# A minibinder for a bacterial peroxiredoxin

A phenylalanine sits on a strand of our target, with aliphatic side chains beside it and polar loops nearby. The protein is a bacterial glutathione-dependent peroxiredoxin, an enzyme that reduces peroxides.

Here is the target: MQNSVPSVVFKTRVRNEALGGPNPFEWQDVSTDELFAGKNVVVFSLPGAFTPTCSTSHLPRYEELYSEFQAQGVDAVVCVSVNDAFVMYQWGQSQKAENVFLLPDGNGEFTRKMGMLVDKNNLGFGQRSWRYAMHVENGQISKLFSEAGFADNCATDPFEVSDADTMLNYLKAR

And here is our three-helix starting binder: SEEERRRAFEALLQEVADEDSKPGPGVDLASLTPAQREEMYKVYKRTGPRELVRELRFALFIFAKPVAR

In silico complex, binder last:
């Protein structure tokens, strides 16, 4: 029974230009308690940074609707993807993601504990997240929109219920 | 000067917190510990102008408590 978000530590890195050199980054670990305790959070997850649907549709619409989520009492909108912190940073730059927090689940631990980790070997991706979105209140999952047809090596990439408009309409109707 | 830099940091931090409350719930800056403020000042000093507001918003989200509702 998935009522609470799983407890993990996300391995993030922040850019620090003062460090210089080719890799001006330092570590920043972020726990699920820090992200979720006492907070109203919208989370969405997708198969990967830089991939077509994720880049053209899923992330952009959550970014576009950010202020409407705020109006519903949402403290943050967070994108989780099974990608390392370097990939997530560059994707955020490419997408001009000013409001959505891009959270690297590079080891897939959060995604596995959510029951959403799938093989995408048919695409050469390795293990990635199934497409879903959820509303989380003080670490408790109030609503989960998971795409249908959950399977390893799924031949399709459904995107019907985890979009920003569906999430926002749910929040407005609560 | 360092004093001027810290003053600019605190002003920007207040501005970022104020913008985050429109139209949303906002954050309680008084909930930040001195150690957390120092960590955020490090963010302020190291972050380029294009990313600064976003990085401060994330740090506020992580460290500060939401305004009670």
């Amino acid at each position: 029974m998935q009522n609470s978000v799983p407890s993990v530590v996300f391995k993030t890195r922040v850019r620090n230009e003062a460090l210089g050199g080719p890799n001006p980054f330092e570590w920043q670990d972020v726990s699920t308690d820090e992200l979720f305790a006492g907070k109203n959070v919208v989370v969405f997850s997708l198969p990967g940074a830089f991939t077509p649907t994720c880049s053209t549709s899923h992330l952009p619409r959550y970014e576009e609707l950010y202020s409407e989520f705020q109006a519903q009492g949402v403290d943050a909108v967070v994108c989780v993807s099974v990608n390392d912190a370097f990939v997530m940073y560059q994707w955020g730059q490419s997408q001009k993601a000013e409001n959505v927090f891009l959270l690297p689940d590079g080891n897939g631990e959060f995604t596995r504990k959510m029951g959403m980790l799938v093989d995408k070997n048919n695409l050469g991706f390795g293990q990635r997240s199934w497409r879903y979105a959820m509303h989380v209140e003080n670490g408790q999952i109030s609503k989960l929109f998971s795409e249908a047809g959950f399977a390893d090596n799924c031949a399709t990439d459904p995107f019907e219920v985890s979009d920003a408009d569906t999430m926002l309409n749910y929040l407005k109707a609560r | 000067s360092e004093e001027e830099r810290r003053r600019a940091f605190e002003a920007l931090l207040q501005e970022v917190a104020d913008e985050d409350s429109k139209p949303g719930p906002g954050v309680d800056l008084a909930s930040l510990t001195p150690a957390q403020r120092e960590e955020m000042y490090k963010v302020y000093k190291r972050t380029g102008p294009r990313e600064l507001v976003r990085e401060l918003r994330f740090a506020l989200f992580i460290f500060a408590k939401p305004v009670a509702r």

That phenylalanine is the target's Phe101, and the binder's third helix lies across it. Every structure and outcome we discuss is computed, and none is measured. Each candidate changes the incumbent, the best binder so far, and its changes carry forward only if it takes over.

## The binder's first loop and its neighbours

We begin with Lys22→Ile + Pro23→Ala. In this loop, Lys22 has no steady partner, while Pro23 rests on the target's Ser67 and Gln70. The candidate is less likely to bind, by the model, which cannot place it reliably. Losing proline's rigidity may matter, but the two changes are not separated.

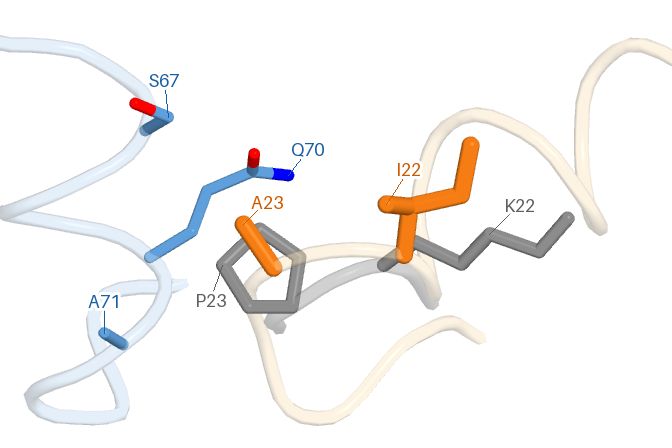
Lys22→Ile + Pro23→Ala near the target's Ser67 and Gln70, with old side chains gray, new ones orange and target residues blue. The close-ups each come from a single predicted structure, whose polar contacts are dashed; the text goes by what most predictions agree on, which may be fewer bonds.

Next comes Pro25→Leu + Phe58→Trp. Pro25 touches the target's Gly73, and Phe58, on the third helix, lies against its Val30 and Phe101. Predicted affinity is higher, and we have a new incumbent. Leu25 reaches Phe101 and hydrogen-bonds through its backbone to the target's Gln70. Trp58 keeps the old packing and adds the target's Leu35 and a hydrogen bond to Gln28. A larger ring with a donor plausibly suits this polar-edged patch, though either change could be responsible.

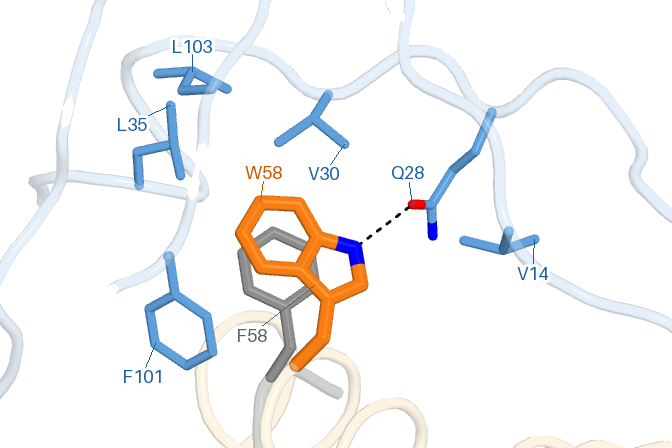
Phe58→Trp beside the target's Gln28, Val30, Leu35 and Phe101.

Now take Leu25→Lys + Glu55→Asp. Leu25 has the contacts we just saw, and Glu55 leans on the target's Val14 and Arg15. Predicted affinity is far lower, with no dependable pose. Putting a charge near Phe101 or shortening the acid could each be costly.

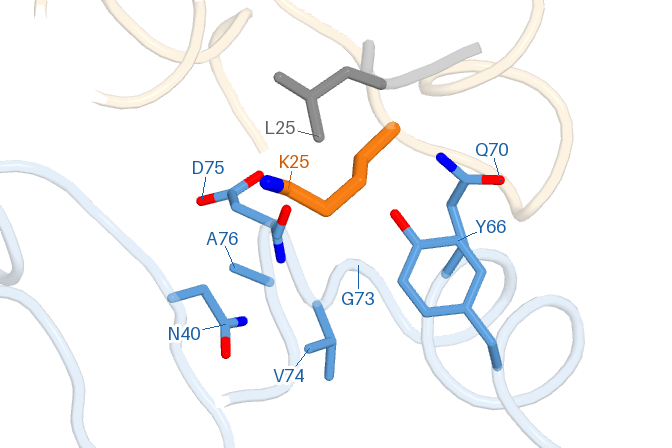
Leu25→Lys, overlaid on the earlier pose, near the target's Tyr66, Gln70 and Asp75.

Glu19→Asn alters a first-helix residue that only grazes the target's Gln70. The prediction is essentially unchanged, so the incumbent stays. Asn19 does hydrogen-bond to Gln70, but such a bond may simply replace one to water.

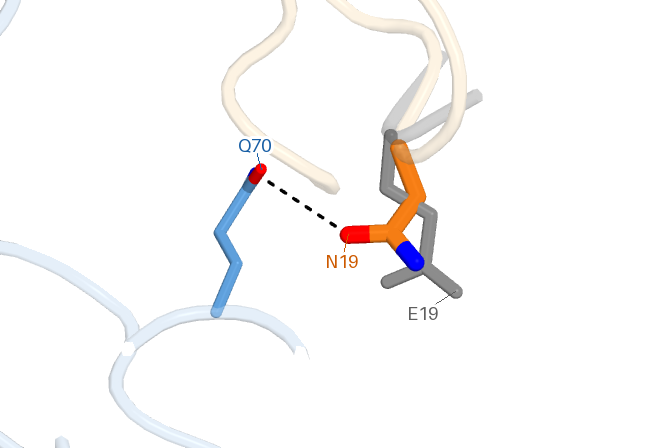
Glu19→Asn beside the target's Gln70.

## The second and third helices

With Phe61→Leu, we replace a ring lying among the target's Leu35, Lys39, Ala76 and Phe101, in a residue whose backbone hydrogen-bonds to Lys39. By the model, binding is less likely. No convincing complex emerges, perhaps because leucine underfills the space.

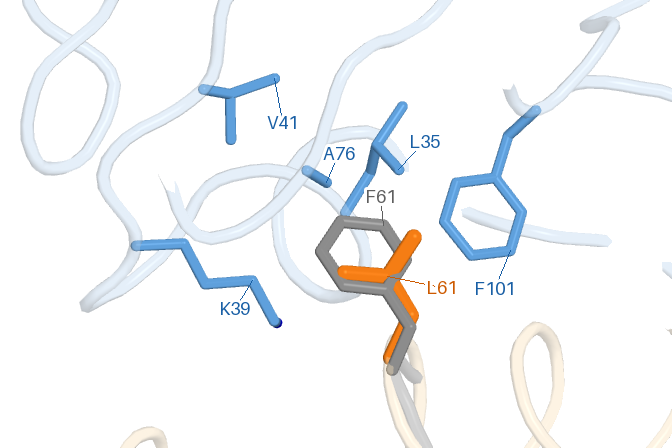
Phe61→Leu among the target's Leu35, Lys39, Ala76 and Phe101.

Arg46→Lys is on the second helix, where arginine packs against the target's Asn16, shares a backbone hydrogen bond with Glu17 and forms a salt bridge with Glu26. Predicted affinity is much lower, and the pose becomes uncertain. Charge alone seems insufficient, so arginine's broad, flat tip may be what fits.

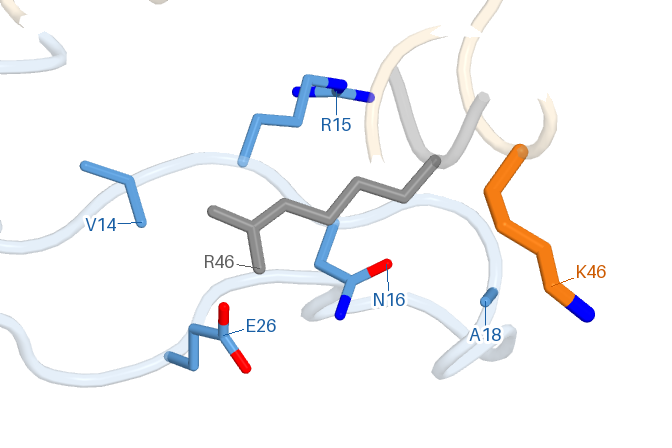
Arg46→Lys, overlaid on the earlier pose, near the target's Asn16 and Glu26.

Arg46→Tyr + Arg54→Asn replaces that same arginine, plus one that hydrogen-bonds to the target's Gln93. This candidate is less likely to bind, by the model, and again has no trustworthy pose. Tyrosine cannot make the salt bridge and asparagine has less reach, but we cannot apportion the loss.

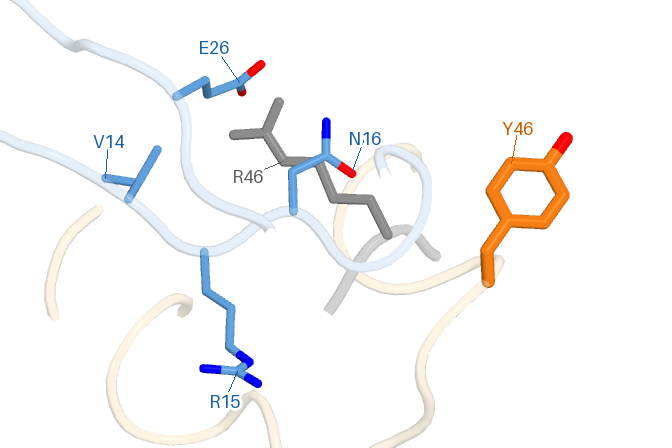
Arg46→Tyr, overlaid on the earlier pose, near the target's Arg15, Asn16 and Glu26.

Consider Leu13→Ala + Glu39→Asn + Thr47→Asp. The first two make no steady target contact, and Thr47 brushes the target's Arg15 and Glu17. Predicted affinity is higher, and all three carry forward. Ala13 stays out of contact, Asn39 hydrogen-bonds to the backbone of Arg15 and Glu17, and Asp47 forms a salt bridge with Arg15, despite sitting near Glu17's like charge. Better polar matching is a reasonable explanation for the combined gain.

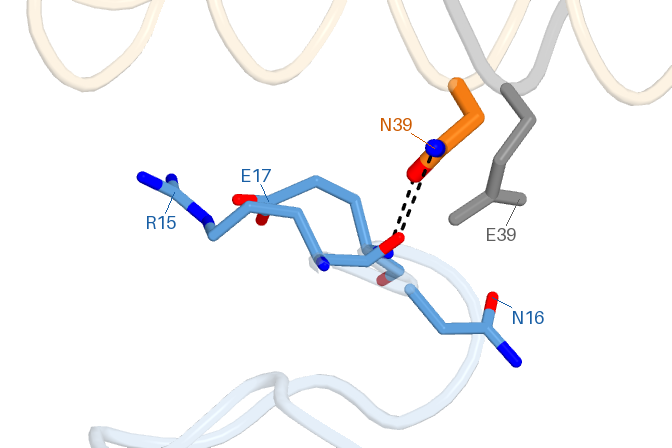
Glu39→Asn near the target's Arg15, Asn16 and Glu17, with the old binder overlaid on the new pose.

## Around the target's Gln70, Val30 and Arg15

In this incumbent, the binder's Asp20 hydrogen-bonds to the target's Gln70, and we try Asp20→Leu. The model finds binding more likely, so leucine stays. It only skims the target's Tyr66, Gln70 and Asp75, but the binder's Pro23 now settles onto Gln70, Gly73 and Val74. Removing an acid near Asp75 may let the loop sit closer.

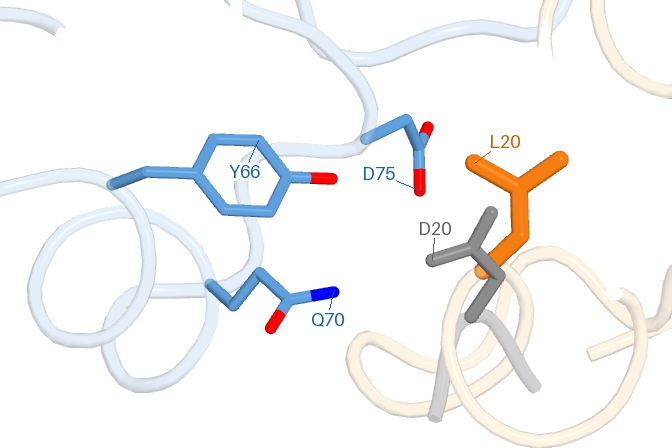
Asp20→Leu near the target's Tyr66, Gln70 and Asp75.

Then we have Pro23→Gly + Leu25→Ser + Trp58→Phe. Pro23 has that fresh packing, Leu25 now rests on the target's Asp75, and Trp58 contacts its Gln28, Val30 and Phe101. Predicted affinity is far lower. Gly23 and Ser25 hardly reach the target, and Phe58 keeps the packing but loses the hydrogen bond. A looser loop and a missing donor probably add up.

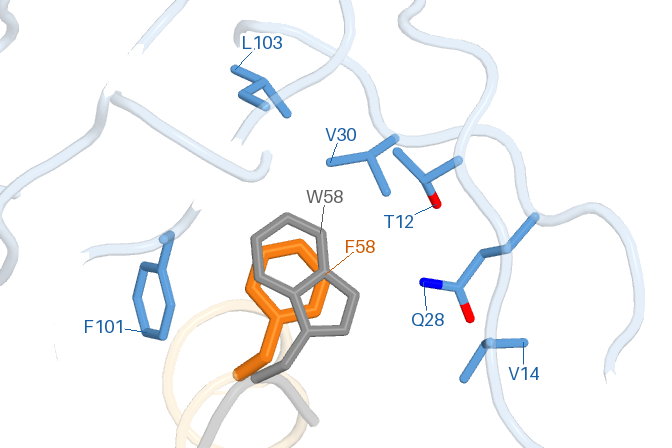
Trp58→Phe beside the target's Gln28, Val30 and Phe101.

Val43→Ile enlarges a second-helix residue resting on the target's Arg15. The result is much less likely to bind, by the model. Ile43 touches the target's Glu17 as well, yet the binder's Glu19 and Pro23 lose their hold on Gln70. The extra bulk may tilt the binder.

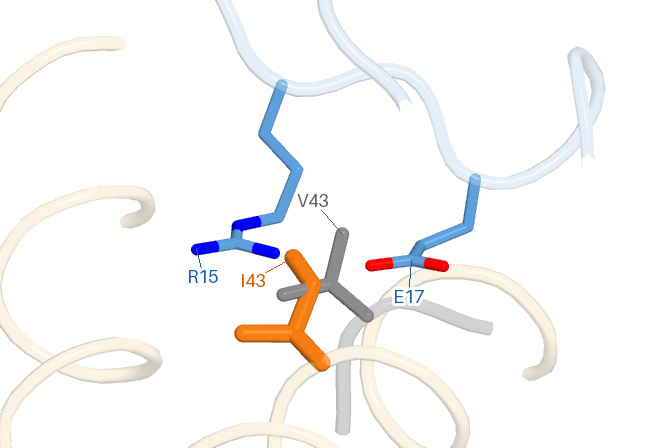
Val43→Ile beside the target's Arg15 and Glu17.

## The interface's edges

Arg5→Ala sits early in the first helix, with no steady target contact. Predicted affinity is higher, making this the incumbent. Ala5 has no partner either. Elsewhere, the binder's Glu55 gains a hydrogen bond to the backbone of the target's Arg15, while Glu51 stops packing against that residue. The contacts offer no direct explanation.

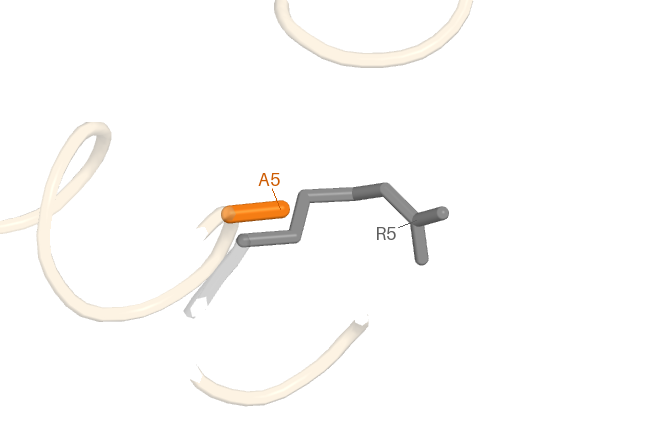
Arg5→Ala, with no target residue close enough to be drawn.

Ile62→Leu rearranges a third-helix side chain that lies against the target's Leu35. Binding becomes less likely, by the model. Leu62 trades Leu35 for the target's Val30 and Glu34, suggesting that the position of the branch matters.

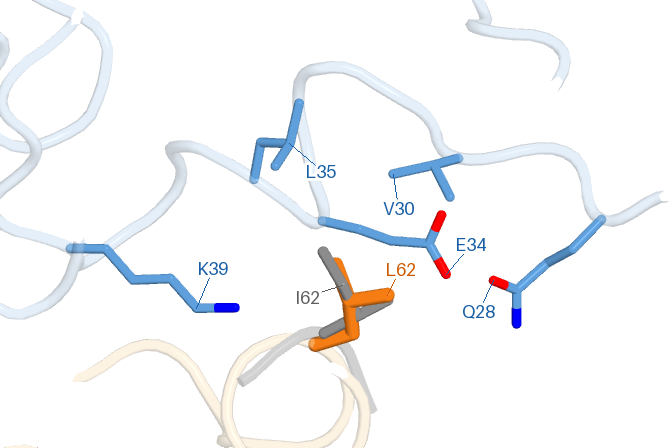
Ile62→Leu near the target's Val30, Glu34 and Leu35.

We return to Glu19→Asn, now that Glu19's backbone hydrogen-bonds to the target's Gln70. This time predicted affinity is lower. Asn19 keeps that bond and adds another to Gln70, so the contacts don't explain the drop. In neither background does the extra bond bring a gain.

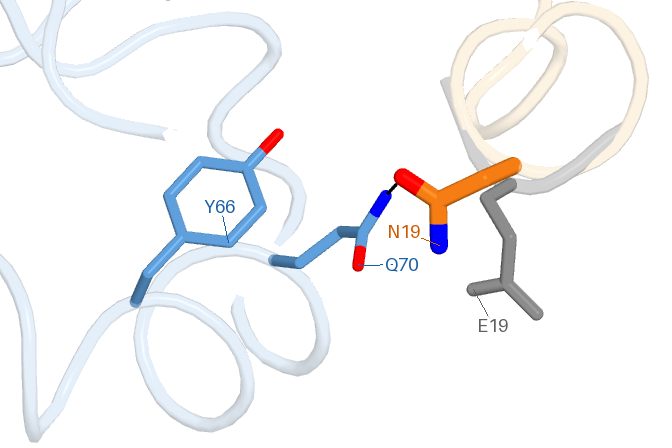
Glu19→Asn near the target's Tyr66 and Gln70.

Pro66→Phe lies in the binder's tail, where proline scarcely meets the target's Gly38. The model rates this candidate less likely to bind. The ring makes no better contact, and the binder's Ile62 comes away from the target's Leu35. Proline may help shape the end of the helix.

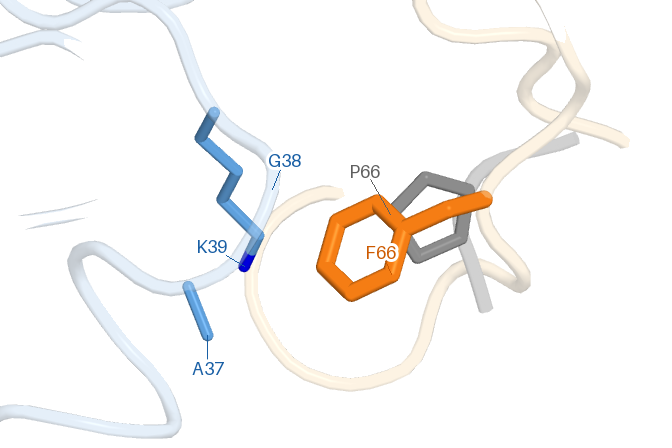
Pro66→Phe near the target's Ala37, Gly38 and Lys39.

## Around the target's Phe101

Trp58→Ile replaces the ring that covers the target's Val30 and Phe101 and hydrogen-bonds to Gln28. Predicted affinity is far lower, and no reliable pose remains. Hydrophobicity alone appears inadequate, as isoleucine lacks both the broad face and the donor.

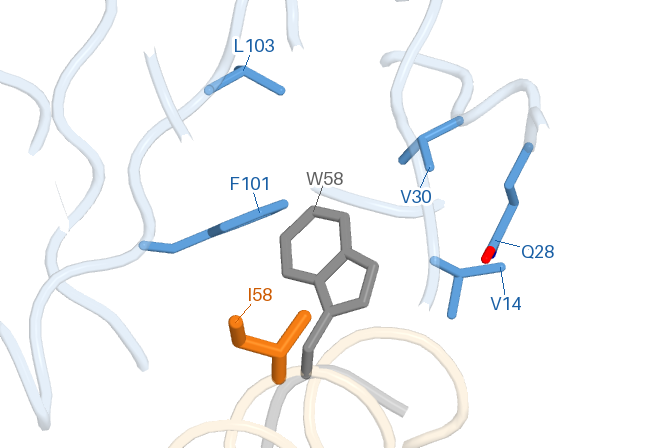
Trp58→Ile beside the target's Gln28, Val30 and Phe101.

Next door is Arg57→Ile. This arginine hydrogen-bonds to the target's Tyr66 and the backbone of Glu98 and Asn99, while lying against Asn99 and Phe101. By the model, binding is far less likely. The complex cannot be placed with confidence, presumably because a short nonpolar side chain cannot supply that network.

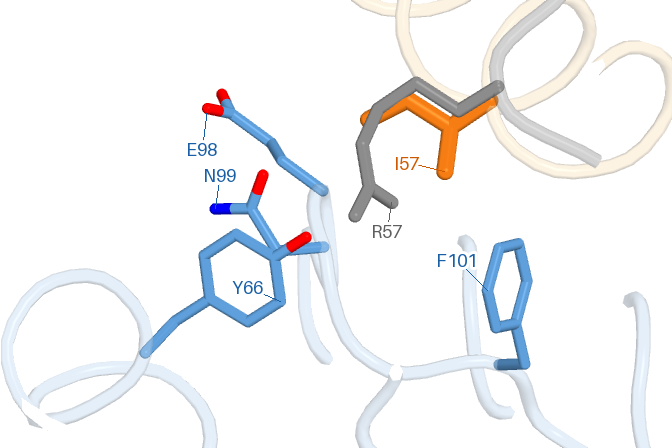
Arg57→Ile near the target's Tyr66, Glu98, Asn99 and Phe101.

Take Glu19→Ser + Phe61→Leu + Phe63→Arg. Glu19 has its backbone bond to the target's Gln70, Phe61 spans its Leu35, Lys39, Asp75, Ala76 and Phe101, and Phe63 has no steady partner. Predicted affinity is lower. Ser19 loses contact, Arg63 just brushes the target's Gln28, and Leu61 retains only Lys39 and Phe101. That fits our earlier suspicion about leucine, although the binder's Pro23 also loses packing and no change is isolated here.

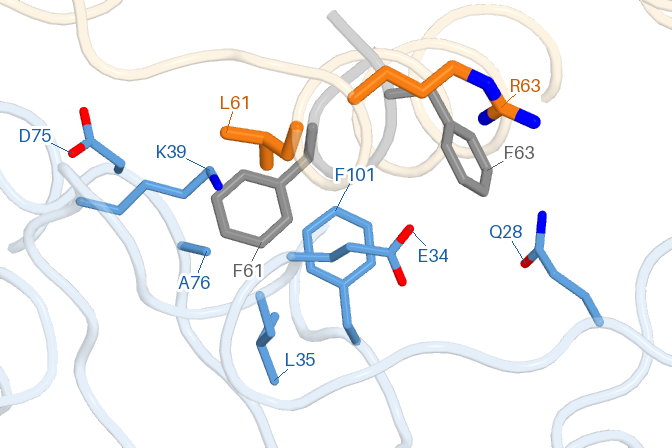
Phe61→Leu + Phe63→Arg near the target's Gln28, Leu35, Lys39 and Phe101.

## What this target wants

Our best design carries Arg5→Ala + Leu13→Ala + Asp20→Leu + Pro25→Leu + Glu39→Asn + Thr47→Asp + Phe58→Trp. Its modelled interface is confident, and its predicted affinity is far higher than at the start.

Here is its sequence: SEEEARRAFEALAQEVADELSKPGLGVDLASLTPAQRENMYKVYKRDGPRELVRELRWALFIFAKPVAR

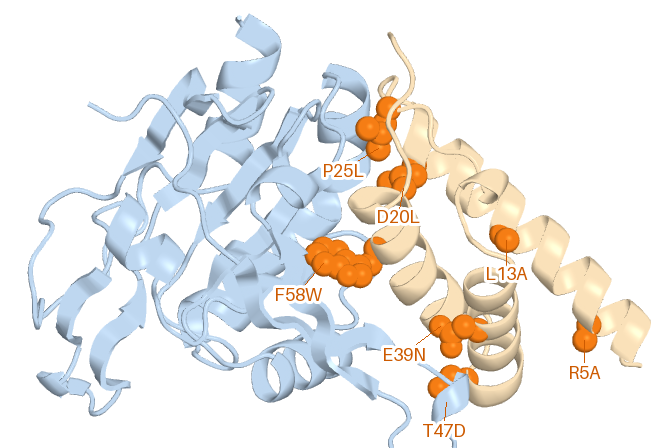
The final complex, with the target pale blue, the binder pale orange and side chains that differ from the start as orange spheres.

The predictions favor surrounding the target's Phe101 with large side chains: Arg57 to hydrogen-bond with the neighbouring loop, Trp58 to cover Val30 and reach Gln28, and Phe61 to fill the space by Leu35, with Ile62 alongside.

Along the target's Arg15 to Glu17 stretch, they favor a compact Val43 and an arginine at binder position 46, which ends up paired with Glu17. Asn39 and Asp47 supply matching polar groups, though they are supported only as part of a combined change. Near the target's Gln70, the model prefers leucine to aspartate at binder position 20, and the best design keeps Pro23 and Leu25 for packing.

The predictions argue against shrinking the aromatics, replacing Arg46 or Arg57, adding bulk at position 43, swapping out Pro66, or assuming that an extra hydrogen bond at the rim will help.